Student: How does a binder hold a helical surface where greasy side chains such as methionine and leucine lie among charged ones? The target is a CMD domain protein from Alphaproteobacteria, and the binder is an 87-residue minibinder.

Target: MKNLFETTVLYLSGLNTSSETRKAIQNRSNIFIMSDAAEDAVLRPKEFGAFDHGMRAALAARIAFQNQEDGLAHKYLEGAGNFKKVANPSYKGETKDLKSILSFMDKVAKDTRNVVAEDITALKSAHVNDADIVRLAELNSFMAYQIRLITGLRLMKGAEDERDIA

Starting binder: MEYYDFDELASKMIKLIKKFYKDEDFKNKKTFIKEFSKEKKELEEFFLDVMDDIGDDDKFNDDITKIISELKDNLKKLLKILILISQ

Predicted starting complex, target first:
């Protein structure tokens, strides 16, 4: 196992073994280990369906960019392979099928409350089967979770930094 | 604050995905949903502990509380999409 503070979310938070909250983090170390395990399960599953590891990395980077998590986005962009265009939030896709996929991912990432049955129908018409729609939804859900976890950890880091400045 | 039963949400999601996945794929997906839901519950507890330990600023506490609220909603949003797929 990697050092706890080398897990994705702790590394990107800036927290480390010198942080005043280190004991709280160490007492809940399973959270950060499980977050890395969830990352692996979502981005690099053995059974990837229609969206291989490169496409998943690109979609993850896209969501991270949309949330101003540039460090996280660049980490995932390294694994995007031939799908680097997908990581750019301004890229909308060049085929009807890809346009539908990116539109769904963007809509879920921005405001899941606006997702309706017609969005699912559009994905099915884009040849994304039910199992693969679930995979897209899980990826989006994981990214939303991971970004909030990083944000919370950075708030802890920010509070620590303000005390050190004083 | 509002009660979220992460185990109940996980159970509903597992029931819905059973028709999309079979055999080893279903087992792996079931395991993911269970562990993902457990992780979120433990993370909520972690942030509550953080506010108790170092939360001496109203803005910090408000920001952390907002994150906890968003994490609670995360599984409900996933469940919504699974329900739409099932219809």
């Amino acid at each position: 196992m990697k050092n706890l503070f080398e897990t994705t979310v702790l590394y990107l938070s800036g927290l480390n073994t010198s942080s005043e909250t280190r004991k709280a983090i160490q007492n809940r170390s399973n959270i950060f280990i499980m977050s890395d395990a969830a990352e692996d399960a979502v981005l690099r599953p053995k059974e990837f369906g229609a969206f291989d590891h490169g496409m998943r990395a690109a979609l993850a980077a896209r969501i991270a960019f949309q949330n101003q998590e540039d460090g996280l986005a660049h980490k995932y962009l390294e694994g995007a392979g031939n799908f680097k265009k997908v990581a750019n939030p301004s890229y909308k896709g060049e085929t009807k099928d890809l346009k539908s996929i990116l539109s769904f991912m963007d809509k879920v990432a921005k405001d899941t409350r606006n997702v309706v049955a017609e969005d699912i129908t559009a994905l099915k018409s884009a040849h994304v089967n039910d199992a693969d729609i679930v995979r897209l939804a899980e990826l989006n859900s994981f990214m939303a979770y991971q970004i909030r976890l990083i944000t919370g950890l950075r708030l802890m880091k920010g509070a620590e930094d303000e005390r050190d400045i004083a | 604050m509002e009660y979220y039963d992460f185990d109940e949400l996980a159970s509903k999601m597992i029931k819905l995905i059973k028709k999309f996945y079979k055999d080893e794929d279903f087992k792996n997906k079931k395991t993911f949903i269970k562990e993902f839901s457990k992780e979120k519950k433990e993370l909520e507890e972690f942030f509550l502990d953080v506010m108790d330990d170092i939360g001496d600023d109203d803005k910090f506490n408000d920001d952390i509380t907002k994150i906890i609220s968003e994490l609670k909603d995360n599984l409900k949003k996933l469940l919504k999409i699974l329900i739409l797929i099932s219809q």

Tutor: It has to cover the nonpolar patches without burying unpaired charges. All structures and outcomes here are computed, not measured. Mutated residues are always the binder's, and the partners they touch are the target's.

Student: What is expected of Asp25→Asn, Leu43→Ser and Val50→Phe, all in helix 2?

Tutor: Binding likely improves. Asn25 removes a negative charge beside Glu47, plausibly easing repulsion. Ser43 gives up packing on Ile31 and Leu149 but hydrogen-bonds to Tyr145, while Phe50 offers Met156 a larger surface. No single mutation can take the credit, and all three carry forward in the best design so far.

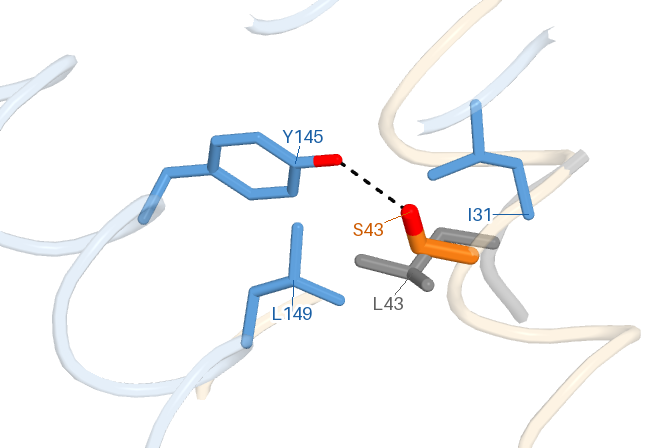
Leu43→Ser near Ile31, Tyr145 and Leu149, with the old side chain gray, the new one orange and target residues blue. Here and below, any dashes link polar atoms that lie close in one sampled model; the discussion ignores those that don't recur across predictions.

Student: Is a mutant with Glu35→Lys, Phe47→His and Phe50→Val predicted to gain or lose affinity?

Tutor: It likely loses a great deal, and no reliable binding position emerges. Glu35 only grazes Met34 and Val50 restores the starting residue, so suspicion falls on polar histidine replacing the ring against Leu149, Gly152 and Met156.

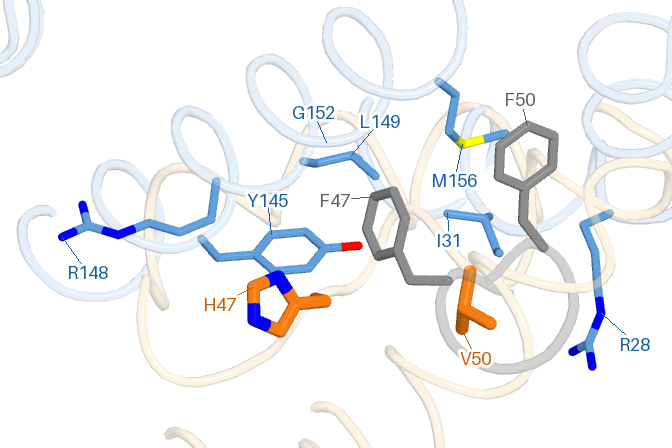
Phe47→His and Phe50→Val overlaid on the earlier pose, near Leu149, Gly152 and Met156.

Student: Do Tyr21→Leu, Lys80→Trp and Ile81→Asn strengthen or weaken the modelled grip?

Tutor: They are predicted to weaken it greatly, leaving the placement uncertain. Tyr21, in a loop, hydrogen-bonds to the backbone of Ala131, and Lys80 to that of Arg113 and Val115. Ile81 covers Val108 and Ala137. Losing any of these could matter.

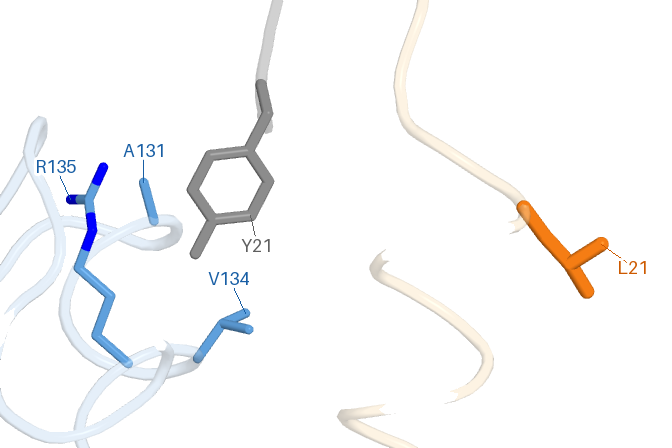
Tyr21→Leu overlaid on the earlier pose, near Ala131, Val134 and Arg135.

Student: How should Glu35→Val, Lys38→Glu and Asp63→Leu fare?

Tutor: Binding is likely impaired. Val35 and Glu38 touch Met34, and Leu63 meets Leu155 as aspartate did. The binder's Phe60 slips off Leu155, but the contacts give no clear cause.

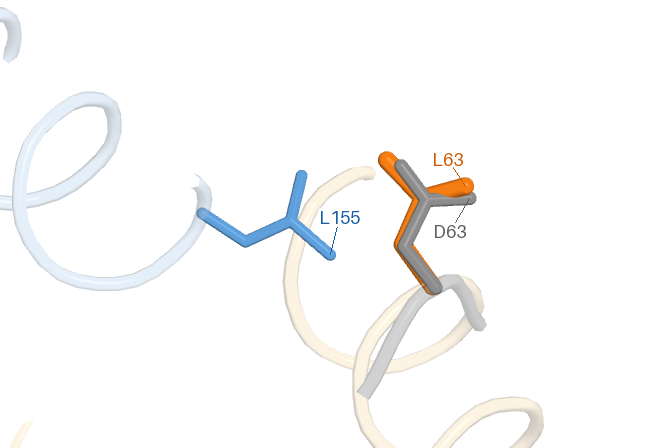
Asp63→Leu beside Leu155.

Student: Is predicted affinity gained or lost with Glu39→Ile, Asp63→Glu and Lys77→Met?

Tutor: Likely gained. Ile39 forfeits hydrogen bonds to Ser35 and Tyr145 but still lies against both and Met34. In helix 3, Glu63 stays on Leu155, and Met77 reaches beyond Thr112 to Val108 and Ser141. Uncharged side chains at 39 and 77 may be cheaper to bury. This becomes the best design so far.

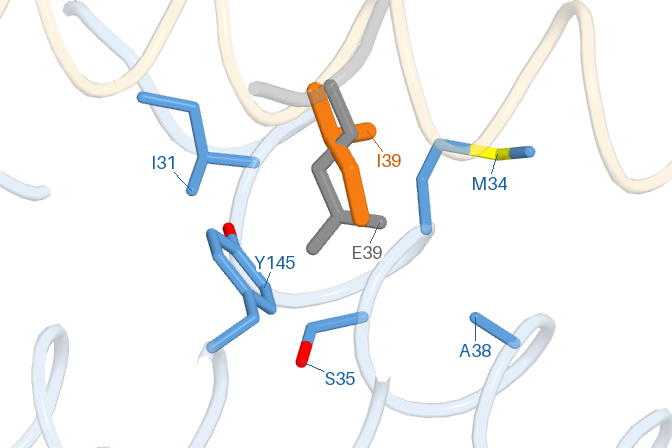
Glu39→Ile among Met34, Ser35 and Tyr145.

Student: What happens to the grip with Ile54→Asn, Leu71→Ile and Ile81→Leu?

Tutor: It is predicted to stay much the same. Asn54 trades packing on Ala159 and Arg163 for a hydrogen bond to Arg163. Ile71 keeps Tyr145, and Leu81 exchanges Val108 for Val115. The best design so far stands.

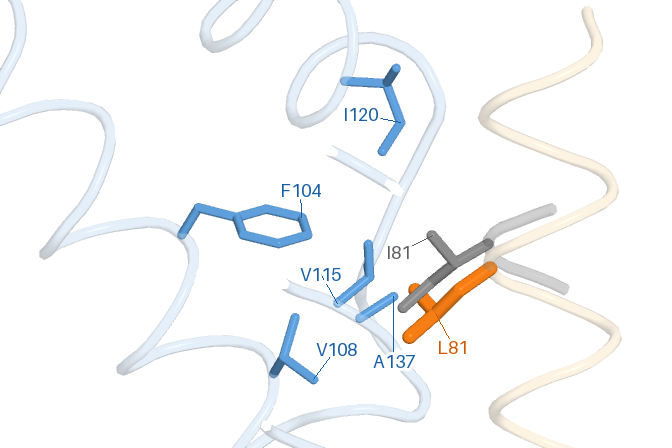
Ile81→Leu near Val108, Val115 and Ala137.

Student: What is the outlook for Asn25→Arg, Phe36→Ser and Leu78→Met?

Tutor: Binding is likely much impaired. Arg25 forms a salt bridge with Asp130 and Met78 keeps leucine's partners, but Ser36 abandons Ser141, Phe142 and Tyr145. The missing ring is a plausible cause.

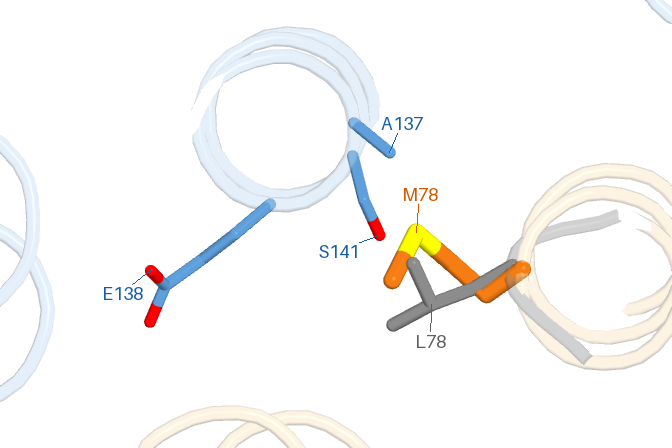
Leu78→Met beside Ala137, Glu138 and Ser141.

Student: Are Leu78→Phe, Leu84→Gln and Ile85→Glu predicted to raise or lower affinity?

Tutor: They are expected to lower it sharply. Phe78 keeps the same neighbours, but Gln84 loses Val115, Val116 and Ile120. Glu85 loses Val134 and brings its charge close to Asp130. This patch seems to want hydrocarbon.

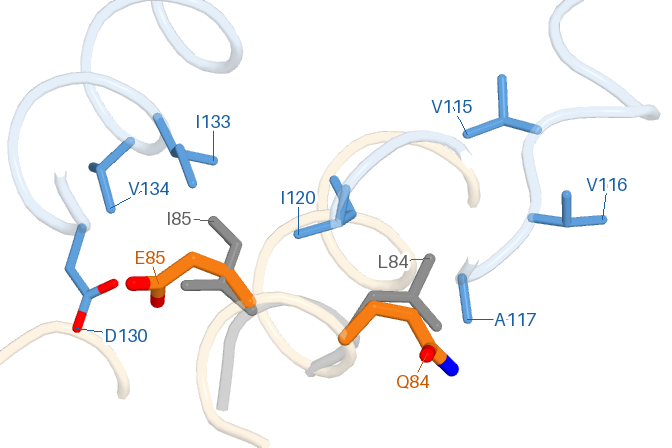
Ile85→Glu and Leu84→Gln near Val115, Ile120, Asp130 and Val134.

Student: Is the modelled hold tighter or looser with Tyr21→Lys, Ser43→Tyr and Ile54→Trp?

Tutor: Looser, in the prediction. Tyr43 adds Arg148 and Leu149, and Trp54 reaches Glu20 and Glu160. However, Lys21 lets go of Ala131 and Val134, and the binder's Phe20 also detaches. New contacts need not mean a better fit.

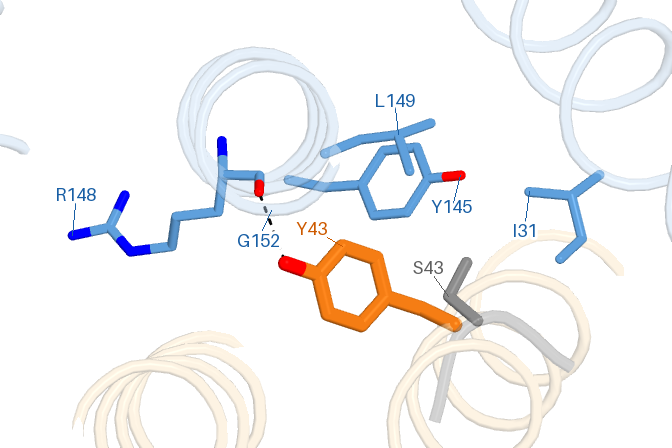
Ser43→Tyr near Tyr145, Arg148 and Leu149.

Student: How do Phe20→Asn, Ile39→Lys and Ile81→Leu compare with the best design so far?

Tutor: The mutant is predicted to bind far worse. Asn20, in helix 1, leaves Asp130 and Val134, while Lys39 keeps Met34 but loses Ser35 and Tyr145. Leu81 adds Phe104 and Val115 and was tolerated earlier, so the other two are likelier causes.

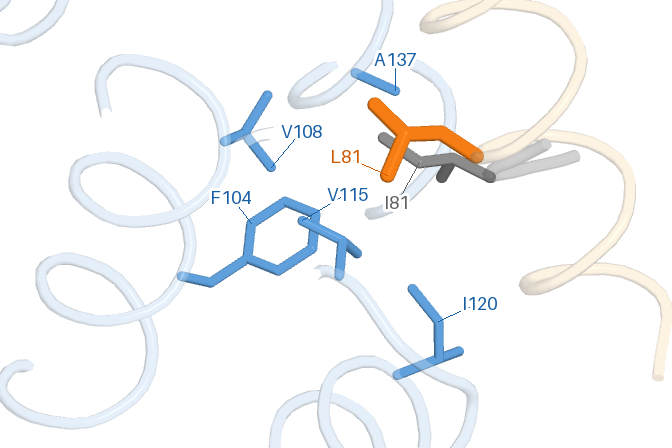
Ile81→Leu near Phe104, Val108, Val115 and Ala137.

Student: Does computed affinity rise or fall with Phe46→Asn, Leu78→Met and Ile81→Asn?

Tutor: It likely falls steeply, with no dependable bound arrangement. Phe46 nestles among Ala24, Ile25, Arg28, Ile31, Phe32, Leu153 and Met156, a pocket that small, polar asparagine probably cannot fill. Asn81 also appeared in an earlier heavy loss, so the blame may be shared.

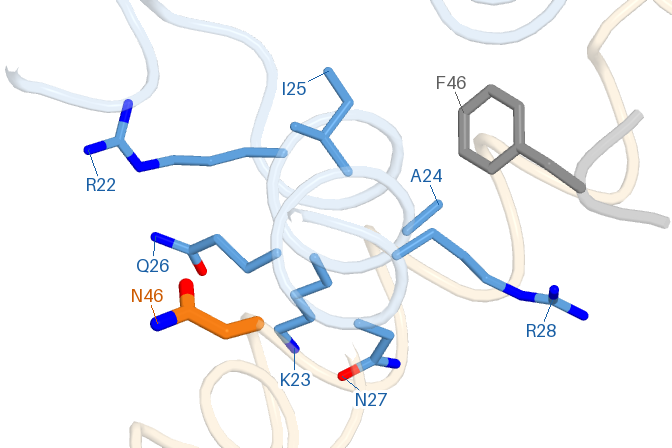
Phe46→Asn overlaid on the earlier pose, near Ala24, Ile25 and Arg28.

Student: Do Phe50→Asn, Asp53→Glu and Ile67→Phe tighten or loosen the modelled grip?

Tutor: They are predicted to loosen it. Asn50 still touches Met156, though with a polar group. Position 53 loses its backbone hydrogen bond to Arg163, and Phe67 stays on Arg148 but swaps Thr151 for Leu149. Any of these could contribute.

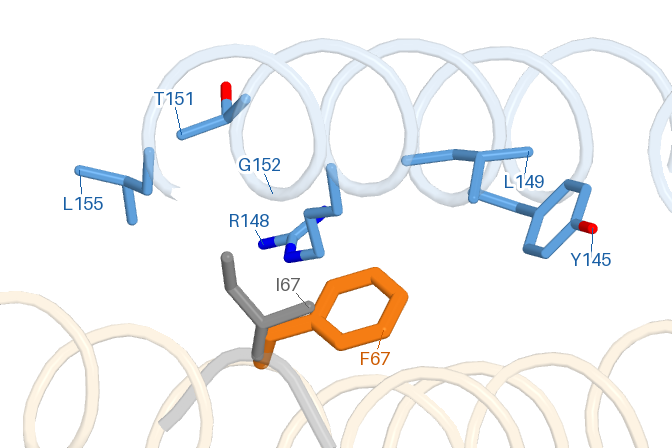
Ile67→Phe near Arg148, Leu149 and Thr151.

Student: What is expected from Phe20→Met, Glu42→Lys and Leu84→Val?

Tutor: Binding is likely comparable, so nothing is adopted. Met20 has no lasting contact, and the binder's Tyr21 disengages too. Lys42 trades a hydrogen bond to Asn30 for contact with Met34, and Val84 retains Ala117 and Ile120. A new hydrogen bond from the binder's Asn25 to Arg135 may compensate.

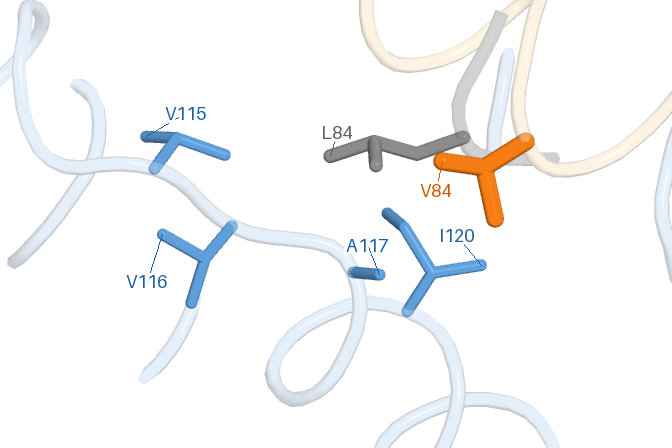
Leu84→Val near Val115, Val116, Ala117 and Ile120.

Student: Is predicted affinity gained or lost with Ile39→Thr, Phe50→Leu and Ile67→Ser?

Tutor: Much is likely lost. Thr39 still meets Met34 and Tyr145, and Leu50 meets Met156, but Ser67 leaves Thr151 and only brushes Arg148. The binder's Phe46 also loses Ala24 and Ile25. Shrinking three side chains probably loosens the packing.

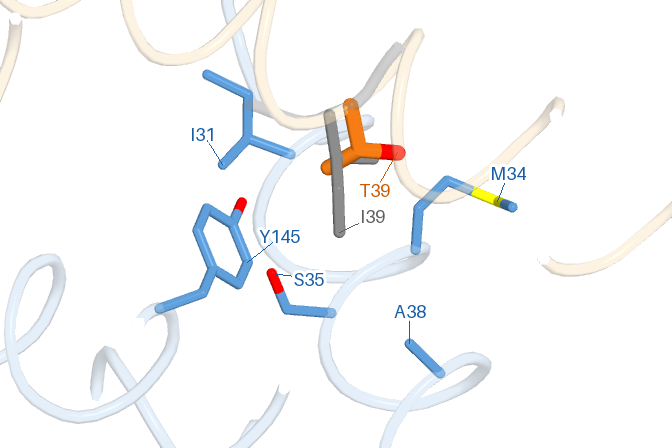
Ile39→Thr near Ile31, Met34 and Tyr145.

Student: How does the grip respond to Glu42→Leu, Asp57→Ser and Lys80→Ala?

Tutor: It is predicted to hold about level, and the best design so far stays. Leu42 keeps Ile31 without bonding to Asn30, and Ser57 removes a loop charge near Glu162. Ala80 gives up the hydrogen bonds to Arg113 and Val115, which therefore look dispensable here.

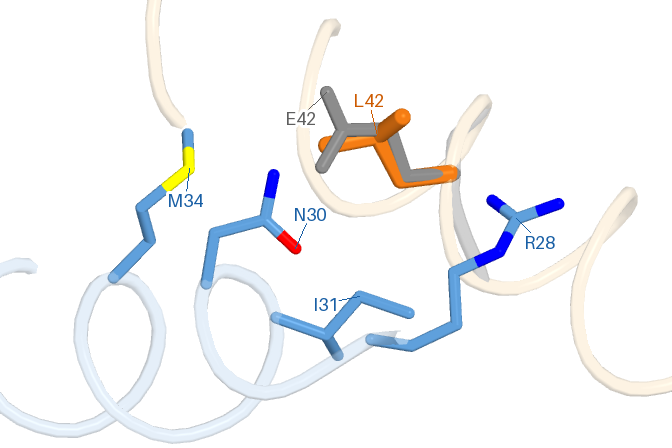
Glu42→Leu near Asn30 and Ile31.

Student: How should Phe20→Ile, Phe47→Tyr and Leu71→Ile fare?

Tutor: Binding is likely much impaired, although the contacts hardly explain why. Ile20 adds Ala131, Ile71 adds Arg148, and Tyr47 keeps its partners while hydrogen-bonding to the backbone of Leu149. Since positions 20 and 71 have tolerated changes, burying that hydroxyl may be the cost.

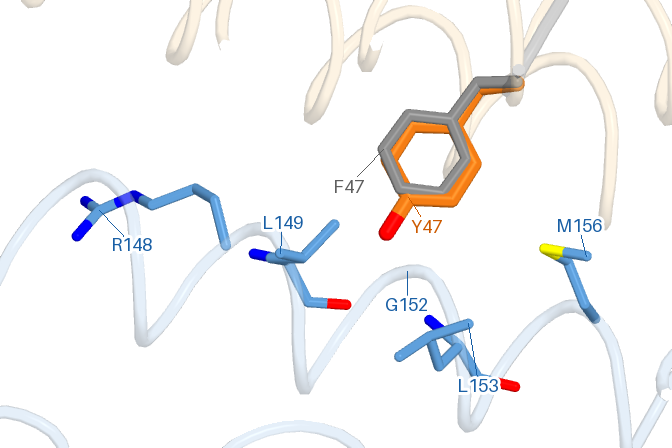
Phe47→Tyr near Leu149, Gly152 and Met156.

Student: Are Glu45→Thr, Phe47→Lys and Leu78→Pro expected to raise or lower affinity?

Tutor: They are predicted to lower it greatly, and the model finds no convincing docking. Thr45 cannot keep the salt bridge to Arg28, Lys47 would put charge on a nonpolar patch, and proline may distort helix 3 where it meets Ala137 and Ser141.

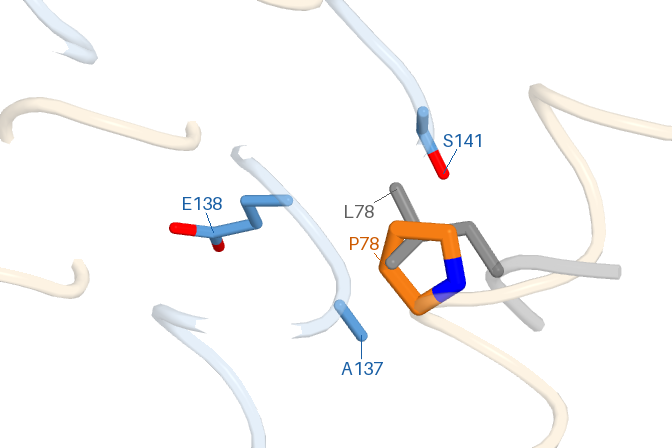
Leu78→Pro overlaid on the earlier pose, near Ala137, Glu138 and Ser141.

Student: Which design comes out best overall?

Tutor: The one combining Asp25→Asn, Leu43→Ser, Val50→Phe, Glu39→Ile, Asp63→Glu and Lys77→Met. It is predicted to bind better than the start, with a confidently modelled interface.

Final binder: MEYYDFDELASKMIKLIKKFYKDENFKNKKTFIKEFSKIKKESEEFFLDFMDDIGDDDKFNDEITKIISELKDNLKMLLKILILISQ

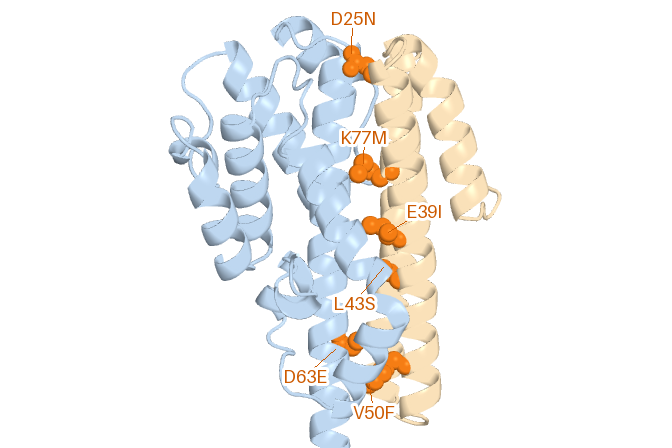
The final complex, with the target pale blue, the binder pale orange and side chains changed from the start as orange spheres.

Student: So what does this target want?

Tutor: Since mutations came in groups, each position's role is an inference. The predictions favor phenylalanines along binder helix 2: position 36 against the target's Phe142 and Tyr145, 46 in the pocket by Ile25 and Leu153, 47 over Leu149 and Gly152, and 50 on Met156. They favor nonpolar side chains at binder positions 39, 67, 77, 78, 81, 84 and 85, with some freedom of shape at 81 and 84.

Polar partners suit the remaining spots, with binder Ser43 bonding to the target's Tyr145, and binder Glu45, Asp49 and Glu70 pairing with its Arg28 and Arg148. Binder positions 42, 54, 57 and 80 look more forgiving. Avoid shrinking the central rings, adding polar groups at 47 or 81, putting proline in helix 3, or placing acids beside the target's Asp130 and Glu47.